# Mutations in a helical minibinder against the peptidoglycan-binding protein LysM

A phenylalanine on a loop near the N terminus is the most distinctive residue of this site on the bacterial peptidoglycan-binding protein LysM. It lies among aliphatic side chains, with charged and polar groups nearby. All structures and binding effects described here were computed, and however plausible, they remain unmeasured predictions.

Target sequence: MFPTLDIQQPRPFDLVGSTILIAGNAAGFEGTLSITVSEGHDEVTGIASVGSLGLRQFQASIYIPDATAFQLTRIFVTIADDTGNENGPSVVIPVLFGPRILAGYSGWQPYTVRAGDTLTGIAQSQYGNADFQPIADANQNTLANPDLIFPGQILRIPRNDI

Starting binder, 90 residues: MKLSKKERREFIEELEKLAGEYEEKADEIEKEFGEMMERLEEKFKKSNKGDREELIEEREEYEEEFKKKLDRIEEFFLSRIDELIKKAKQ

This is the structural model for those sequences.
């Protein structure tokens, strides 16, 4: 099995918000890929957990804090296998930063927590899988513990298509 | 200054349409390049040492042409997207 990067989301020129959802089928050195979101002057970095001995379907997200002050409408998501001191493969995906294009654009929708909800259950209903990390990332100012959500609490649910 | 929900949806739909057109064109260019590379690989299998320098130059030519074609369609679609964004900000 050889490392490859098949990035399925975001697509080139997708409209994205402050939490960018990333998905694909990939492998990397020690099961790790780097993620960089940049407009050229400023950048935000993160990592993704992927396959190490073979390709594995993965999800990740990267959060752009309000203080990061991205000013351009086009930004670049770079996903790379570059943590092992080798020139591994990389993919650069141009995307459109919605907050700079549409007034009031957030890239998330509000969800009111109901009795019996868990982040895992909400992720399953919203995304079709149990990976709640995008929700946790988008609510990190109000959600110190993913296991502690309460009825009536309003969560930001990231979506790339709004 | 703020678009209505209907106007916002229409703007997003138009962006998605442009992105889809870009991807379709890029896929066509990648398929064409892949077919050319397969032909070159077969020539390499049949080549002697003298022919290989010529085949390497041919490969570099195709790679450069491929990069230029992708750059051109990216620039074209970026221009169309920039026009759409400019309209949305007015």
């Amino acid at each position: 099995m050889f490392p490859t990067l098949d990035i399925q989301q975001p697509r080139p020129f997708d409209l994205v918000g402050s939490t960018i959802l990333i998905a694909g089928n990939a492998a990397g050195f020690e099961g790790t890929l780097s993620i960089t979101v940049s407009e050229g002057h400023d950048e935000v970095t993160g990592i993704a957990s992927v396959g190490s001995l073979g390709l594995r379907q993965f999800q990740a997200s990267i959060y752009i804090p309000d203080a990061t002050a991205f000013q351009l409408t086009r930004i670049f998501v770079t996903i790379a296998d570059d943590t092992g001191n080798e020139n591994g493969p990389s993919v650069v995906i141009p995307v459109l930063f919605g907050p700079r294009i549409l007034a009031g654009y957030s890239g998330w929708q509000p969800y009111t927590v109901r009795a019996g909800d868990t982040l895992t259950g909400i992720a399953q209903s919203q995304y079709g899988n149990a990976d709640f990390q995008p929700i946790a990332d988008a609510n990190q100012n109000t959600l110190a513990n993913p296991d502690l959500i309460f009825p009536g609490q309003i969560l930001r649910i990231p979506r790339n298509d709004i | 200054m703020k678009l209505s929900k209907k106007e916002r949806r229409e703007f997003i739909e138009e962006l998605e349409k442009l992105a889809g057109e870009y991807e379709e064109k890029a896929d066509e260019i990648e398929k064409e390049f892949g077919e050319m590379m397969e032909r070159l690989e077969e020539k390499f299998k049949k080549s002697n040492k003298g022919d290989r320098e010529e085949l390497i130059e041919e490969r570099e030519e195709y790679e450069e042409e491929f990069k230029k074609k992708l750059d051109r369609i990216e620039e074209f679609f970026l221009s169309r997207i920039d026009e759409l964004i400019k309209k949305a900000k007015q």

Each trial was built on and compared with the best design so far, called the reference. Residues belong to the binder unless assigned to the target.

## Trial 1: Arg13, Lys60 and Tyr78

Arginine in place of Glu13, lysine in place of Glu60 and tyrosine in place of Leu78 together improved predicted binding, giving a new reference. Glu13, on the first helix, had lacked a stable contact, whereas Arg13 lay against target Asp137 and made a backbone hydrogen bond with target Gln140. A positive side chain plausibly suited that acidic neighbour. On the second helix, Tyr78 kept leucine's contacts with target Phe13 and Arg74, while position 60 stayed off the interface. No mutation could be credited alone.

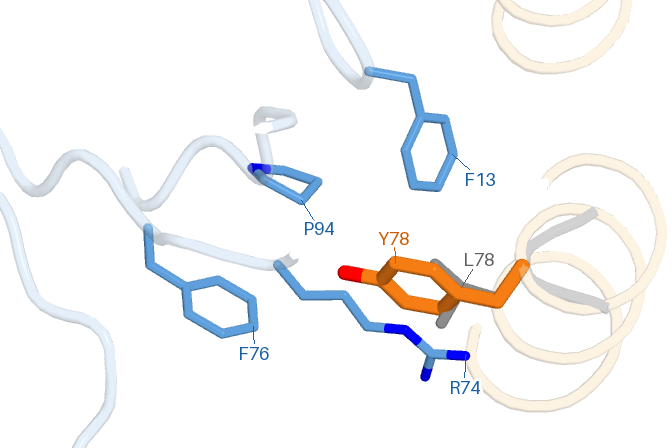
Tyrosine in place of Leu78 near target Phe13 and Arg74, with the old binder overlaid on the new pose (old side chain gray, new orange, target blue). Here and below, any dashes link polar atoms that lie close in one sampled model; a bond that most other predictions lack is treated as absent in the text.

## Trial 2: Thr16

Once threonine stood in place of Glu16, the modelled grip tightened, and the mutation was kept. Glutamate had hydrogen-bonded to target Asn141 but sat near the like charge of target Asp14. The small, neutral threonine rested against target Gln140 and Asn141, so relief of repulsion probably outweighed the lost bonding.

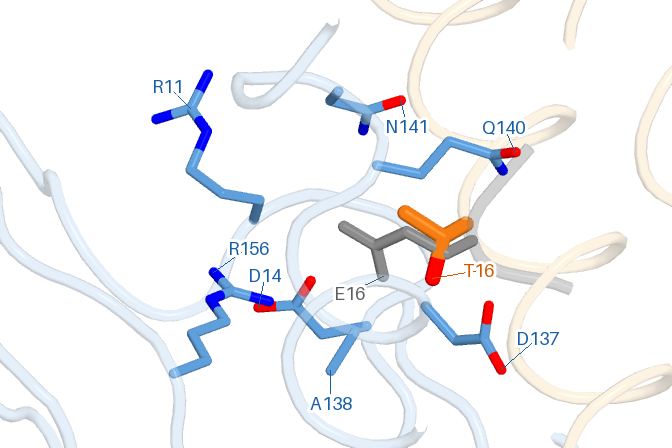
Threonine in place of Glu16, with target Asp14, Gln140 and Asn141.

## Trial 3: Lys8, Leu22 and Met23

For lysine in place of Arg8, leucine in place of Tyr22 and methionine in place of Glu23, the model expected binding to fall sharply. Lys8 kept a hydrogen bond to the backbone of target Ala103 but left target Leu102. Leu22 retained target Phe13 without reaching target Pro12, and the uncharged Met23 gave up the salt bridge to target Arg11. The reference stood.

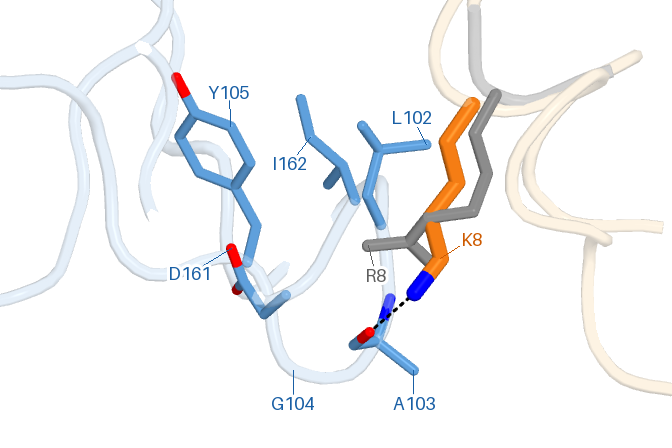
Lysine in place of Arg8, with target Leu102 and Ala103.

## Trial 4: Thr3, Asn9 and His11

The binder carrying threonine in place of Leu3, asparagine in place of Arg9 and histidine in place of Phe11 underperformed the reference in predicted binding and was dropped. Asn9 still met target Pro134 but lost the salt bridge to target Asp131. Phe11 had covered target Leu15, Ile101 and Leu102; histidine reached only the last, and its polar ring may have suited that oily patch poorly. Position 3 had hardly been in contact.

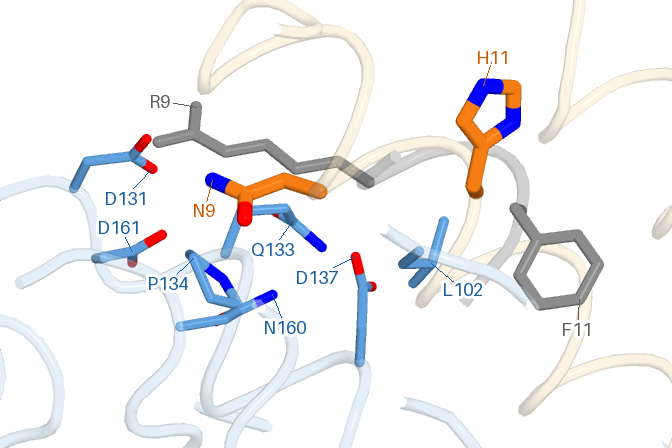
Asparagine in place of Arg9 and histidine in place of Phe11, with target Leu102, Asp131 and Pro134.

## Trial 5: Asn41, Gln58 and Tyr89

With asparagine in place of Glu41, glutamine in place of Glu58 and tyrosine in place of Lys89, the computed association was favored, and this design became the reference. Near the end of the second helix, Lys89 had only grazed the target, whereas Tyr89 hydrogen-bonded to the backbone of target Ile101. That bond was the likeliest contributor, although the other mutations, both off the interface, also removed negative charge.

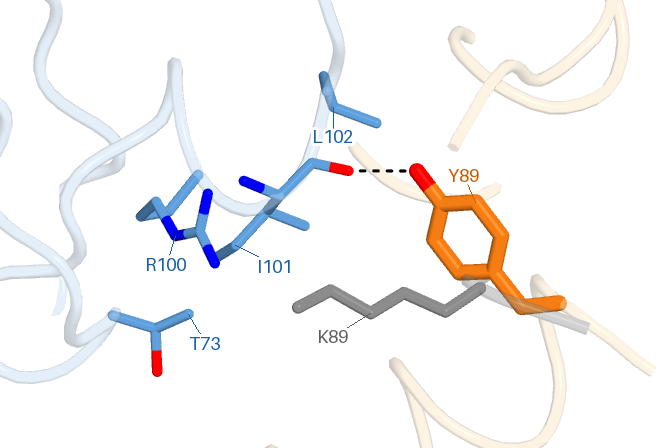
Tyrosine in place of Lys89, with target Arg100 and Ile101.

## Trial 6: Ala13, Lys23 and Met85

Alanine in place of Arg13, lysine in place of Glu23 and methionine in place of Ile85 badly hurt predicted binding and were discarded. Ala13 lost the contacts with target Asp137 and Gln140. Lys23 replaced the salt bridge to target Arg11 with a presumably unfavorable like charge. Met85 kept target Ile101 and added target Thr73, making the two charge changes the stronger suspects.

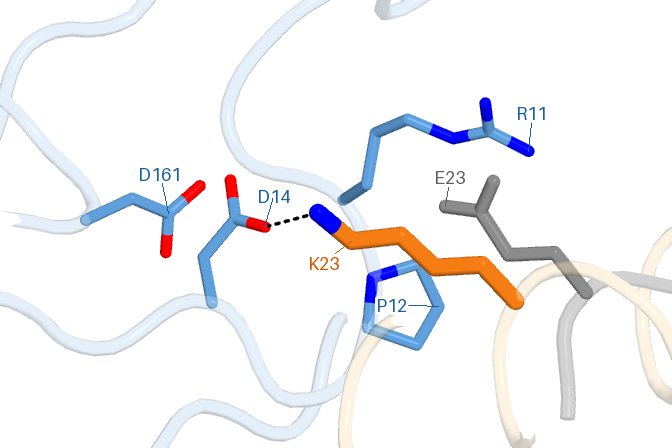
Lysine in place of Glu23, with target Arg11.

## Trial 7: Arg17 and Asn89

With arginine in place of Lys17 and asparagine in place of Tyr89, the modelled grip loosened, so neither was kept. Position 17 brushed target Gln140 both before and after. Asn89 lost the bond to the backbone of target Ile101, probably because it was too short to span the gap.

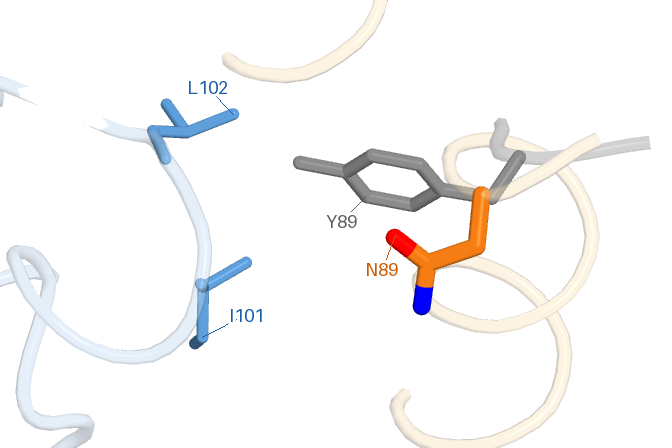
Asparagine in place of Tyr89, with target Ile101 and Leu102.

## Trial 8: Arg30

For arginine in place of Glu30, the model expected binding to hold, and the reference was unchanged. Neither side chain on this stretch of the first helix engaged the target persistently, which probably explained why a charge reversal mattered so little.

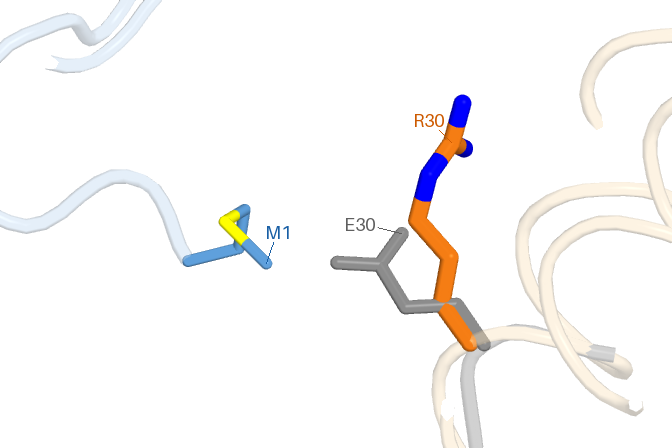
Arginine in place of Glu30, with target Met1.

## Trial 9: Lys8

The binder carrying only lysine in place of Arg8 roughly matched the reference in predicted binding and was not adopted. Lysine preserved the hydrogen bond to the backbone of target Ala103 and exchanged contact with target Leu102 for target Ile162. This tolerance suggested that the loss in trial 3 came mainly from positions 22 and 23.

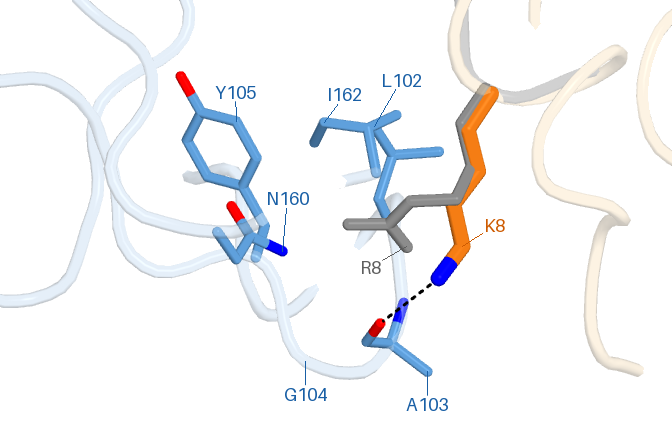
Lysine in place of Arg8, with target Leu102, Ala103 and Ile162.

## Trial 10: Tyr8, Val22 and Ala23

For tyrosine in place of Arg8, valine in place of Tyr22 and alanine in place of Glu23, the computed association was strongly disfavored, and the reference remained. Tyr8 spread across target Leu102, Tyr105, Asn160 and Ile162 but lost the bond to target Ala103. Val22 no longer reached target Pro12, Ala23 could not pair with target Arg11, and Ile81 left target Phe13. The pattern around positions 22 and 23 echoed trial 3.

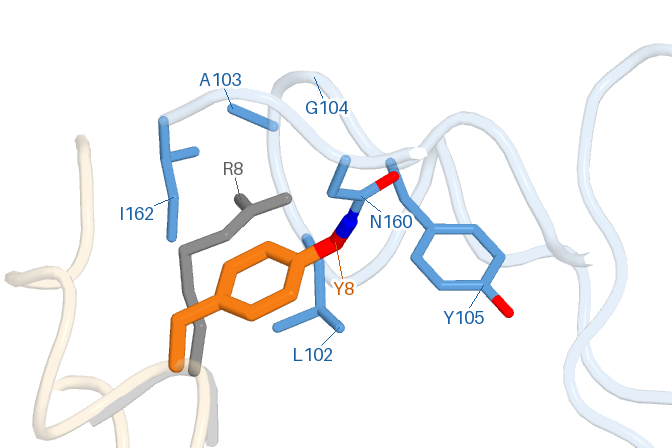
Tyrosine in place of Arg8, with target Leu102, Tyr105, Asn160 and Ile162.

## Trial 11: Leu5, Met8 and Asn89

Leucine in place of Lys5, methionine in place of Arg8 and asparagine in place of Tyr89 greatly weakened predicted binding and were set aside. Each removed a hydrogen bond to the target's backbone, at its Ile162, Ala103 and Ile101, respectively. Met8 nestled against target Leu102 and Tyr105, but nonpolar contact apparently could not repay the combined losses.

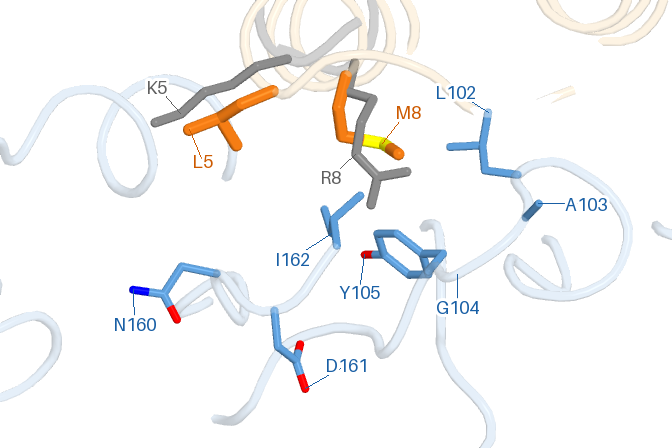
Methionine in place of Arg8 and leucine in place of Lys5, with target Ala103, Tyr105 and Ile162.

## Trial 12: Phe8, Asn20 and Ala66

Once phenylalanine stood in place of Arg8, asparagine in place of Gly20 and alanine in place of Phe66, the modelled grip was far looser, and the design was dropped. Asn20 gained a hydrogen bond to target Asn141, but Phe8 could not donate one to target Ala103, and Arg13 lost its contacts with target Asp137 and Gln140. Position 66 lay off the interface, though losing its ring may have disturbed the binder's own packing.

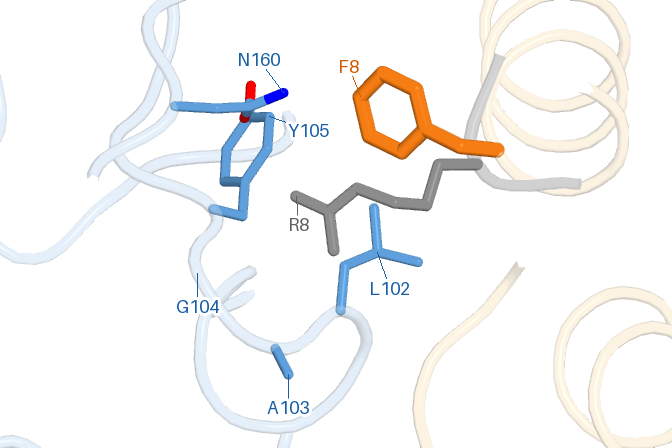
Phenylalanine in place of Arg8, with target Leu102, Ala103 and Tyr105.

## Trial 13: Pro9, Val16 and Arg78

For proline in place of Arg9, valine in place of Thr16 and arginine in place of Tyr78, the model expected binding to fall steeply, and the reference stood. The variant could not be placed reliably, so only the old contacts offered clues. Arg9 had formed salt bridges with target Asp131 and Asp161, Thr16 had met target Gln140 and Asn141, and Tyr78 had lain against target Phe13, Arg74 and Phe76. Proline may have distorted the first helix, and Arg78 may have repelled target Arg74.

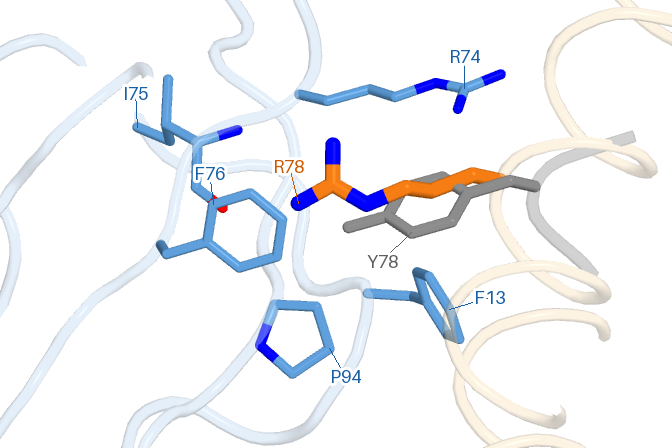
Arginine in place of Tyr78, overlaid on the earlier design's pose, with target Phe13, Arg74 and Phe76.

## Trial 14: Ala9, Ala11 and Pro78

The binder carrying alanine in place of both Arg9 and Phe11, with proline in place of Tyr78, fell far short of the reference in predicted binding and was discarded. Its position on the target was again uncertain. The alanines removed a salt-bridging charge and the ring covering target Ile101 and Leu102, while proline may have kinked the second helix.

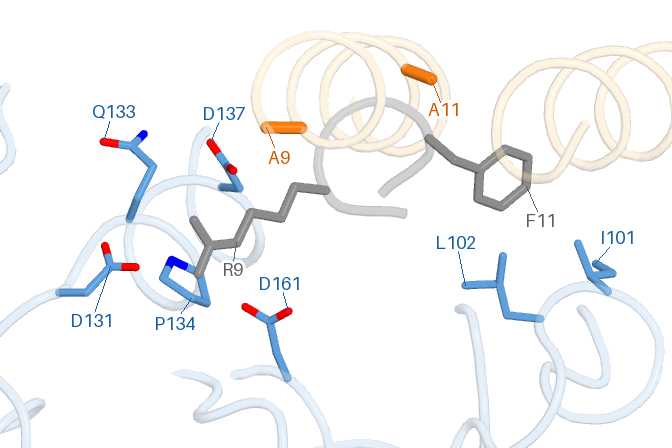
Alanine in place of Arg9 and Phe11, overlaid on the earlier design's pose, with target Ile101, Leu102, Asp131 and Asp161.

## Trial 15: Arg17 and Arg30

With arginine in place of both Lys17 and Glu30, the computed association was on par with the reference, which was retained. Arg17 merely skimmed target Gln140, and Arg30 had no lasting partner. By inference, Asn89 had been the main liability in trial 7.

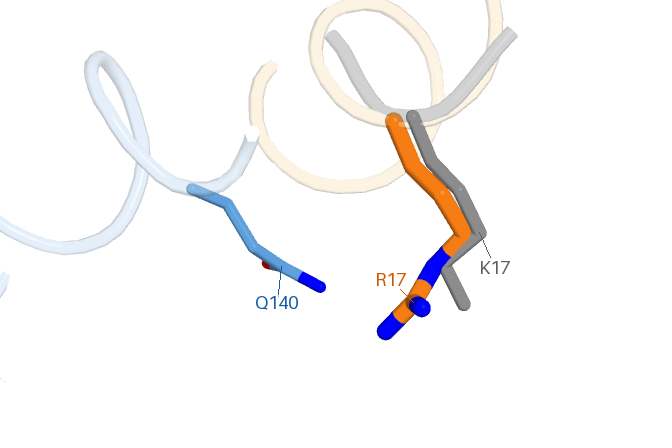
Arginine in place of Lys17, with target Gln140.

## Trial 16: Leu11 and Asp44

Leucine in place of Phe11 and aspartate in place of Phe44 helped predicted binding and were carried forward. Leu11 kept target Leu102 but not target Ile101. Its neighbour Ile12 gained target Leu15 and Tyr105, while the binder's Leu15 left target Leu96. A smaller side chain that, unlike histidine, stayed nonpolar may have let the helix settle differently. Position 44 never engaged the target, and the contacts did not fully explain the gain.

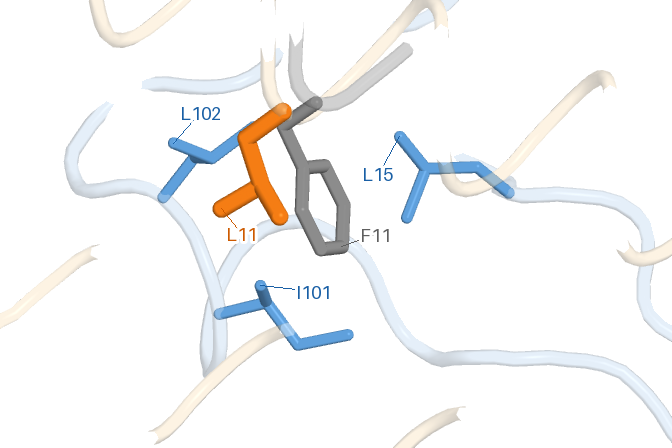
Leucine in place of Phe11, with target Leu15, Ile101 and Leu102.

## The final design

The design from trial 16 was the best overall. It combined the mutations of trials 1, 2, 5 and 16, had a confidently modelled interface, and was predicted to bind far better than the starting binder.

Final sequence: MKLSKKERRELIRELTKLAGEYEEKADEIEKEFGEMMERLNEKDKKSNKGDREELIEQRKEYEEEFKKKLDRIEEFFYSRIDELIKKAYQ

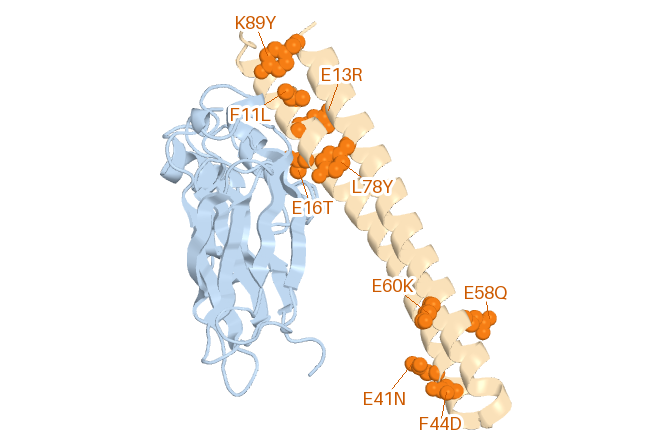
The final complex, with the target pale blue, the binder pale orange and side chains that differ from the start as orange spheres.

## What the target wants from a binder

The predictions favored a largely nonpolar centre. Ala19, Tyr22, Phe77, Tyr78 and Ile81 surrounded target Phe13, while Leu11, Ile12, Leu15 and Ile85 covered the patch of target Leu15, Ile101 and Leu102.

Around it, they favored matched charges: Arg9 at target Asp131, Arg13 at target Asp137, Asp82 at target Arg74, and Glu23 beside target Arg11, although that last pair touched without a salt bridge in the final model. Position 16 suited a small, neutral threonine. Long hydrogen-bond donors reached the target's backbone, with arginine or lysine at position 8 and tyrosine at 89. Positions 17 and 30 tolerated arginine without benefit.

The predictions disfavored glutamate at position 16, near target Asp14. They also argued against aromatic or nonpolar residues at 8, loss of charge at 9 or 23, histidine or alanine at 11, smaller residues at 22, asparagine at 89 and proline within the helices, though these were tested only alongside other mutations.